The target, a bacterial DUF1858 domain-containing protein: MAEAVKAAEPFEVTKATTMGEMLAHDMGIAQVLMRSGMHCVGCPSSIGESLEDACAVHGLDADQVLAAIKEYLAGR

The starting binder, an antibody Fv: VH: EVQLQESGPGLVKPSETLSLTCTVSGFSHTFNIISWVRQPPGKGLEWLGVMVGSVIRYYNSVFKSRLTISKDNSKNQVSLKLSSVTAADTAVYYCAREDFFEEYKFYWGQGTLVTVSS VL: DIVLTQSPDSLAVSLGERATINCRASESVSRASLTALHWFQQKPGQPPKLLIYRASNRASGIPDRFSGSGSRTDFTLTISSLQAEDVAVYYCHQYLKIPFTFGGGTKVEIK

The site is largely helical. Target Arg35 lies at its centre, forming a salt bridge with heavy Glu98 and surrounded by side chains from both antibody chains. The heavy chain also covers target Gln31, Val32 and Ser36 and the helix running from Gln64 to Gly75, while the light chain reaches target Met27, Met34 and the loop from His39 to Cys43.

Binder residues are labelled heavy or light and numbered sequentially along each chain. Nothing has been tested at the bench: all structures and effects on binding are a model's predictions. Each mutant is built on and compared with the running best, initially the starting Fv.

## Mutant 1

Heavy S54W + Y104W ranks far worse than the start. Heavy Ser54 in CDR-H2 hydrogen-bonds to target Glu71, and heavy Tyr104 in CDR-H3 to target Gln31. Tryptophan removes both hydroxyls and adds bulk, but the mutant has no reliable modelled pose, so neither swap can be singled out.

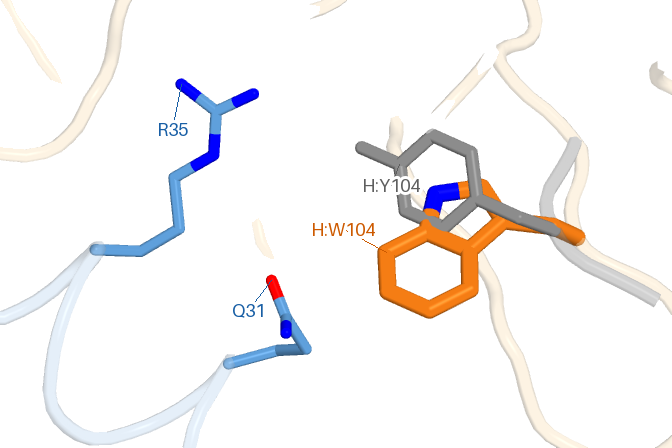
Heavy Y104W beside target Gln31 and Arg35, with the old side chain gray, the new one orange and target residues blue. Dashes in these pictures mark polar contacts in a single prediction; the description keeps to bonds found in a majority of the models.

## Mutant 2

With heavy I33V + light A32L + light L34K, predicted affinity falls sharply. Originally, heavy Ile33 rests on target Arg35, light Ala32 grazes target Gly42 to Pro44, and light Leu34 lies against target Met27 and Val41. Charge near that nonpolar patch or less cover for the arginine could be costly, but the new complex is too uncertain to tell.

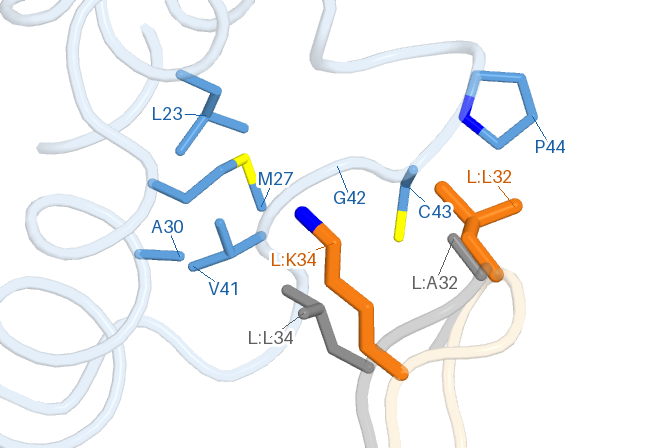
Light L34K + A32L near target Met27, Val41 and Pro44.

## Mutant 3

Heavy V52L + light A32F + light H38V scores far below the running best. Heavy Val52 contacts target Arg35, light His38 lies just within its reach, and light Ala32 skims the target loop. Two side chains grow and a polar one is lost, which may spoil the fit, though no dependable pose shows how.

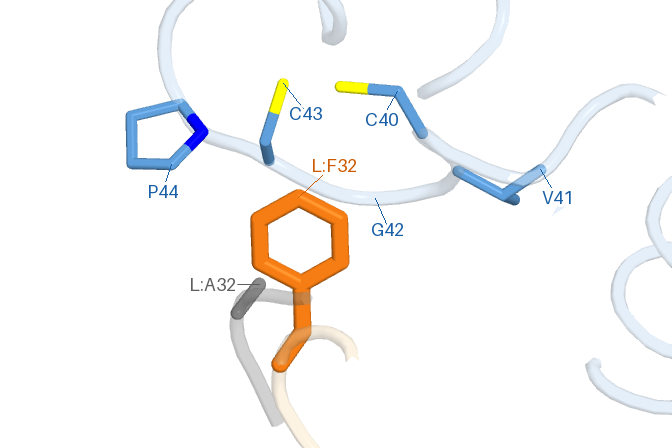
Light A32F beside the target loop from Cys40 to Pro44.

## Mutant 4

For heavy S54P + light L96F, predicted binding is much weaker. Heavy Ser54 bonds to target Glu71 through both backbone and side chain, and light Leu96 leans on target His39. Proline has neither an amide hydrogen nor a hydroxyl to offer a carboxylate. That is a plausible cause, but the swaps come together and the Fv cannot be placed with confidence.

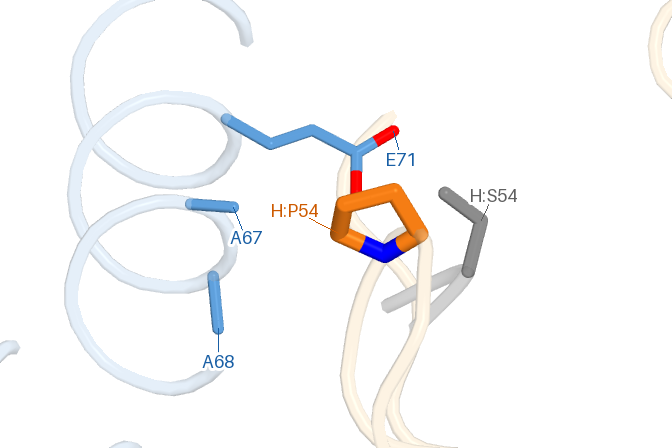
Heavy S54P with target Ala67, Ala68 and Glu71.

## Mutant 5

Heavy V50F + I56V + F101L is predicted to be very harmful. The swaps put a ring at the edge of target Arg35, shorten heavy Ile56 where it meets target Ser36, Gln64, Val65 and Ala68, and remove a ring from target Tyr72 and Arg76. Without a trustworthy pose, crowding and lost packing both remain possible.

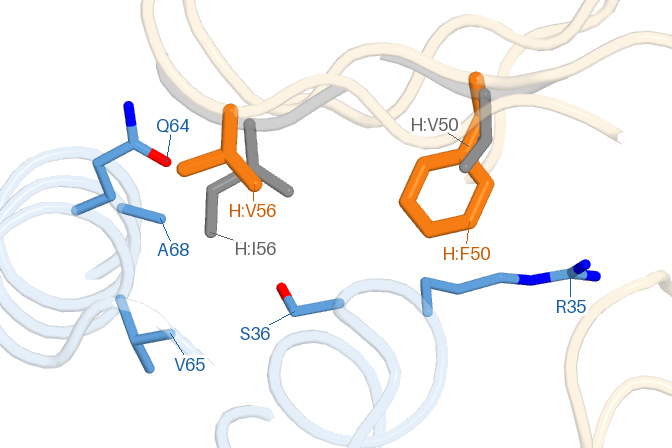
Heavy I56V + V50F, laid onto the earlier pose, near target Arg35, Ser36 and Val65.

## Mutant 6

Heavy T30P + light L34I leaves predicted affinity about level. Heavy Pro30 still touches target Gly75 but gives up the backbone hydrogen bond to it. Light Ile34, also nonpolar, keeps target Met27 and Val41 and adds Met34. Heavy Tyr104 loses its bond to target Gln31, so neither hydrogen bond appears essential. The starting Fv remains the running best.

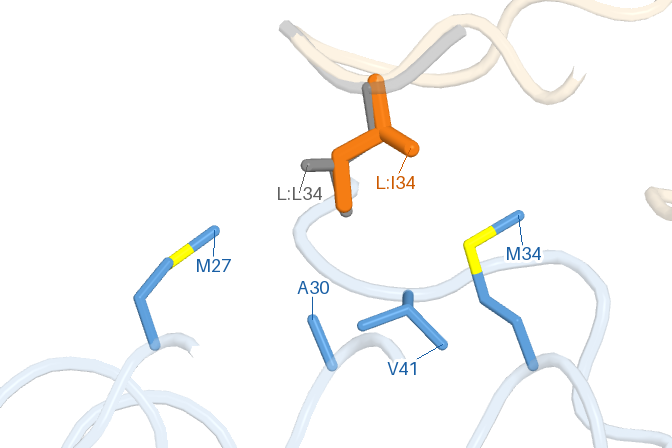
Light L34I among target Met27, Met34 and Val41.

## Mutant 7

Heavy Y58Q + heavy E98D + light A32L ranks far better, and all three swaps are carried forward. Heavy Gln58 preserves the tyrosine's hydrogen bond to the backbone of target Ser36. Heavy Asp98 keeps the salt bridge to target Arg35, although it no longer packs against it or bonds to target Gln31. Light Leu32 rests on target Pro44, which alanine scarcely reached.

A shorter acid may hold the arginine with less flexibility, and leucine adds nonpolar contact, but no swap is isolated. Other contacts disappear, including the bond from light His93 to target Arg35, so the size of the gain is not fully explained.

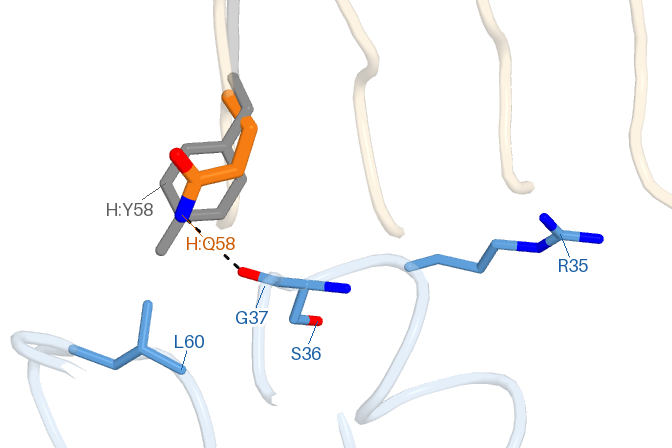
Heavy Y58Q near target Ser36, Gly37 and Leu60.

## Mutant 8

Heavy F101E + light Y95P is predicted to be harmless but no improvement, and is not kept. Heavy Glu101 abandons the phenylalanine's contacts with target Tyr72 and Arg76, while light Pro95 retains target Arg35 and loses Met34. The backbone bond from heavy Thr30 to target Gly75 also goes. Both aromatic rings seem dispensable.

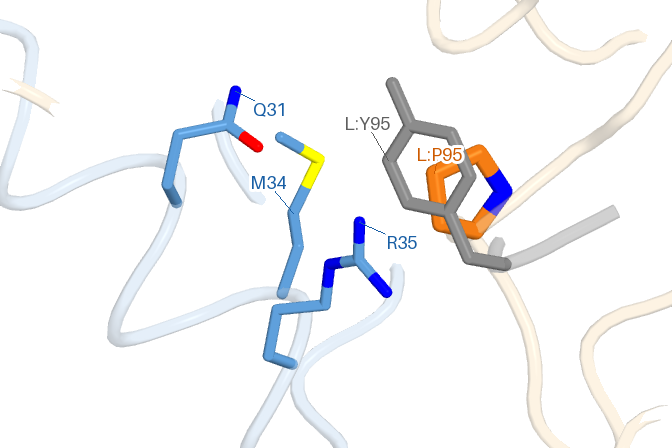
Light Y95P with target Gln31, Met34 and Arg35.

## Mutant 9

Under heavy D98T + F100L, predicted affinity falls steeply. Heavy Thr98 touches target Arg35 but, being neutral, cannot form the salt bridge. Heavy Leu100 stays on target Gln31 and Tyr72 and trades Gly28 for Val32. Heavy Glu103 gains a bond to target Gln31, while contacts with target Gly75 and Cys43 lapse. The missing charge pair is the likeliest cause, though it is not tested alone.

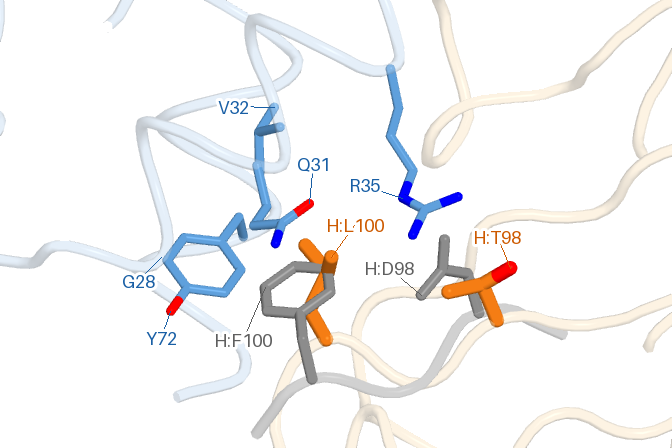
Heavy F100L + D98T near target Gln31, Arg35 and Tyr72.

## Mutant 10

Heavy I56Y + D98T scores far below the running best. Tyrosine may be too large for the space heavy Ile56 fills between target Ser36, Gln64 and Val65, but no convincing pose emerges. A second large loss involving heavy Thr98 adds to the suspicion that target Arg35 needs an acidic partner.

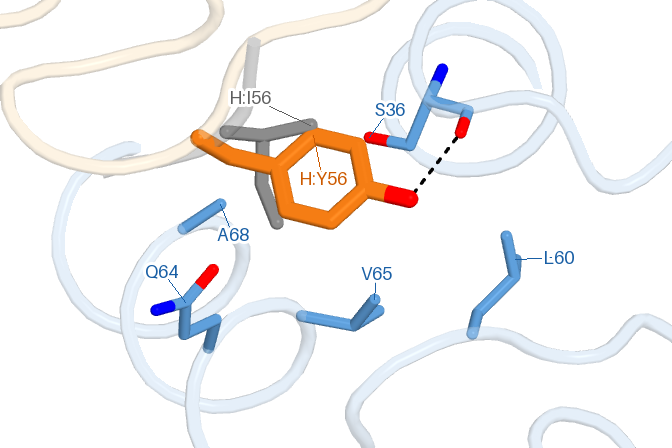
Heavy I56Y among target Ser36, Leu60, Gln64 and Val65.

## Mutant 11

Heavy F100L + light F100I ranks about the same and is set aside. Heavy Leu100 gives up target Gly28 and Tyr72 but stays against Gln31, adding a backbone hydrogen bond to it. Light Ile100 only brushes target Arg35, where the ring had packed, and several other light-chain contacts loosen. Tolerance of heavy Leu100 here points further to heavy D98T as the problem in mutant 9.

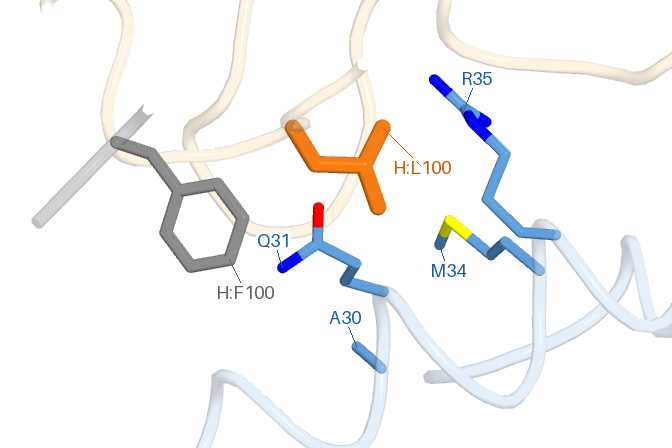
Heavy F100L near target Gln31, Met34 and Arg35, with the old binder laid onto the new pose.

## Mutant 12

With heavy F31I + I33Y + I56L, predicted binding is weaker. Heavy Phe31 in CDR-H1 spans target Val32, Glu71 and Tyr72, whereas isoleucine finds no lasting contact. Heavy Tyr33 and Leu56 keep their predecessors' partners. Nearby contacts shift both ways, with heavy Asn32 gaining a bond to target Glu71 and heavy Thr30 losing its bond to target Gly75. Removing the ring that bridges two helices is the simplest inferred cause.

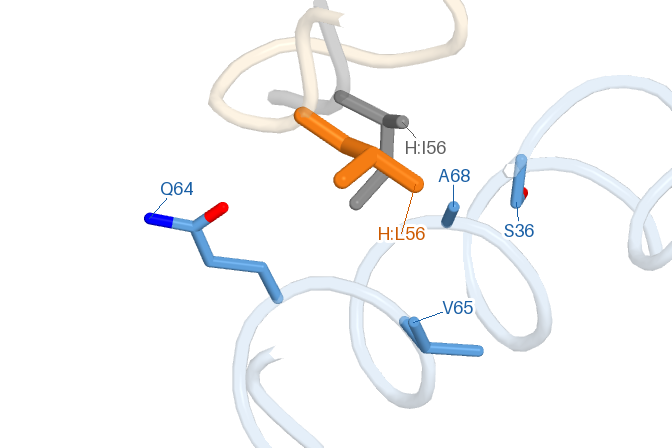
Heavy I56L with target Ser36, Gln64, Val65 and Ala68.

## Mutant 13

Heavy Y104L + light L32D + light L96F makes little difference to predicted affinity and is not retained. Heavy Tyr104 is already marginal, and leucine there makes no stable contact. Light Asp32 meets target Cys43 in place of Pro44, and light Phe96 adds target Met34 to His39. These positions appear permissive, which casts suspicion on heavy S54P in mutant 4.

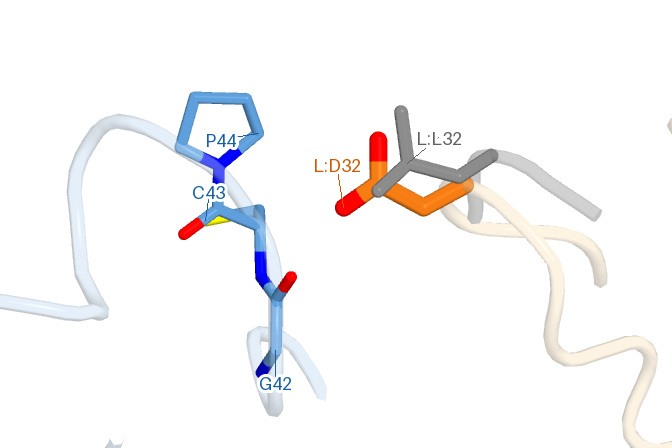
Light L32D beside target Gly42, Cys43 and Pro44.

## Mutant 14

Heavy V50F + G53L ranks far worse. Heavy Val50 and Gly53 only just reach target Arg35 and Glu71, respectively, and the mutant yields no reliable complex. Heavy V50F also features in mutant 5, suggesting that this part of CDR-H2 lacks room, although losing the glycine could equally distort the loop.

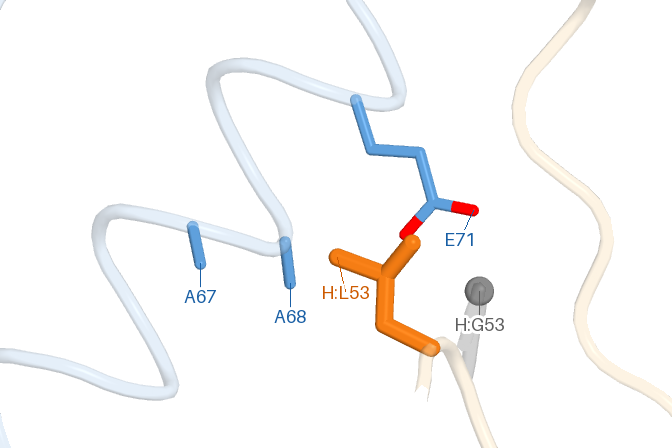
Heavy G53L, laid onto the earlier pose, near target Ala67, Ala68 and Glu71.

## Mutant 15

With light Y95L + F100L, predicted affinity rises, and this mutant becomes the running best. Where light Tyr95 lay against target Met34 and Arg35, light Leu95 makes a backbone hydrogen bond to that arginine. Light Leu100 maintains the ring's packing against it, and heavy Asp98 now packs there too. Heavy Phe100 moves from target Gly28 and Tyr72 to Met34. Smaller side chains in CDR-L3 may let the loops settle differently around the arginine, but the credit belongs to the pair, since other reductions at these positions brought no gain.

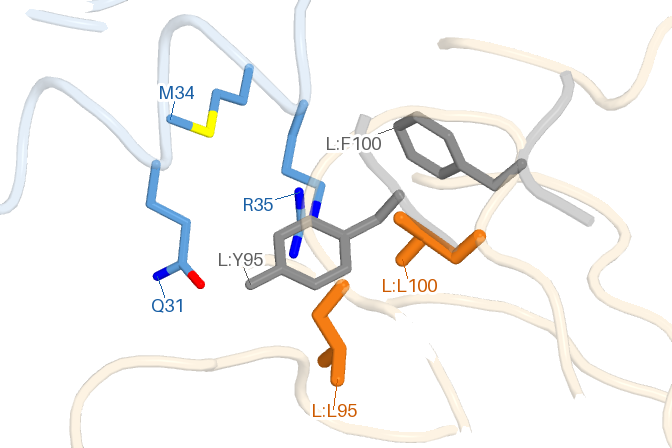
Light Y95L + F100L with target Gln31, Met34 and Arg35.

## Mutant 16

Heavy I56L + light L34K is predicted to be harmless, leaving the running best unchanged. Heavy Leu56 keeps target Ser36 and exchanges Gln64 and Val65 for Ala68. Light position 34 now makes no persistent contact as either leucine or lysine, which may be why a charge is accepted. That need not hold for mutant 2, where the replaced leucine touched the target.

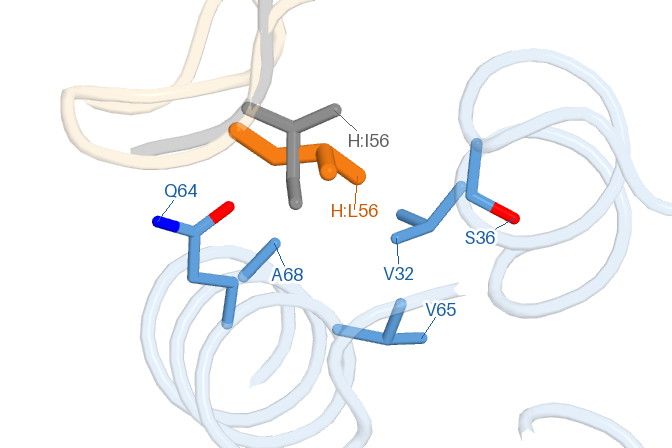
Heavy I56L near target Val32, Ser36 and Ala68.

## Mutant 17

Heavy F101N + light L95M scores level with the running best and is not adopted. Heavy Phe101, by now against target Met27, Gly28 and Gln31, gives way to an asparagine with no settled partner, while heavy Phe100 shifts from target Met34 back to Tyr72. Light Met95 retains the bond to target Arg35, as is reasonable for one made by the backbone.

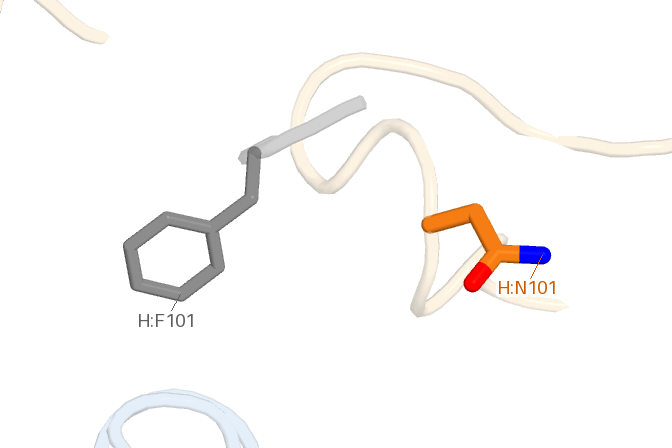
Heavy F101N, with the old binder laid onto the new pose and no target residue near enough to draw.

## The resulting design

The overall best is mutant 15, which carries heavy Y58Q + E98D and light A32L + Y95L + F100L. It ranks far better than the start, and its interface is modelled with confidence.

Its sequence: VH: EVQLQESGPGLVKPSETLSLTCTVSGFSHTFNIISWVRQPPGKGLEWLGVMVGSVIRQYNSVFKSRLTISKDNSKNQVSLKLSSVTAADTAVYYCARDDFFEEYKFYWGQGTLVTVSS VL: DIVLTQSPDSLAVSLGERATINCRASESVSRLSLTALHWFQQKPGQPPKLLIYRASNRASGIPDRFSGSGSRTDFTLTISSLQAEDVAVYYCHQLLKIPLTFGGGTKVEIK

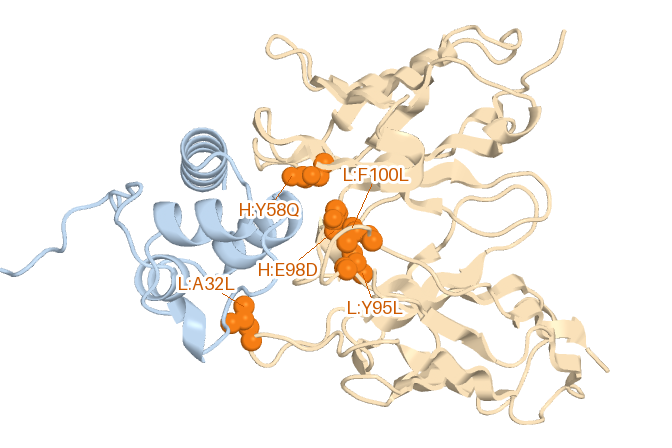
The final complex, with the target pale blue, the binder pale orange and side chains that differ from the start as orange spheres.

The predictions favor a binder organised around target Arg35, although no swap is tested alone and each position's role is inferred. Heavy position 98 should supply an acid, aspartate in the best design. Aliphatic side chains at heavy 33 and 52 and light 98 and 100 flank the arginine, and the backbone of light 95 bonds to it, with paired leucines at light 95 and 100 preferred to the original rings.

Along the target helices, the model favors an aromatic ring at heavy 31, serine at heavy 54 for target Glu71, isoleucine or leucine at heavy 56, and a hydrogen-bond donor at heavy 58 for the backbone of target Ser36. Heavy 101 and light 32, 34 and 96 accept varied side chains in at least some backgrounds. The changes to avoid are those that accompany predicted losses: neutralising heavy 98, removing the ring at heavy 31, putting proline or tryptophan at heavy 54, and adding bulk at heavy 50, 53 or 56.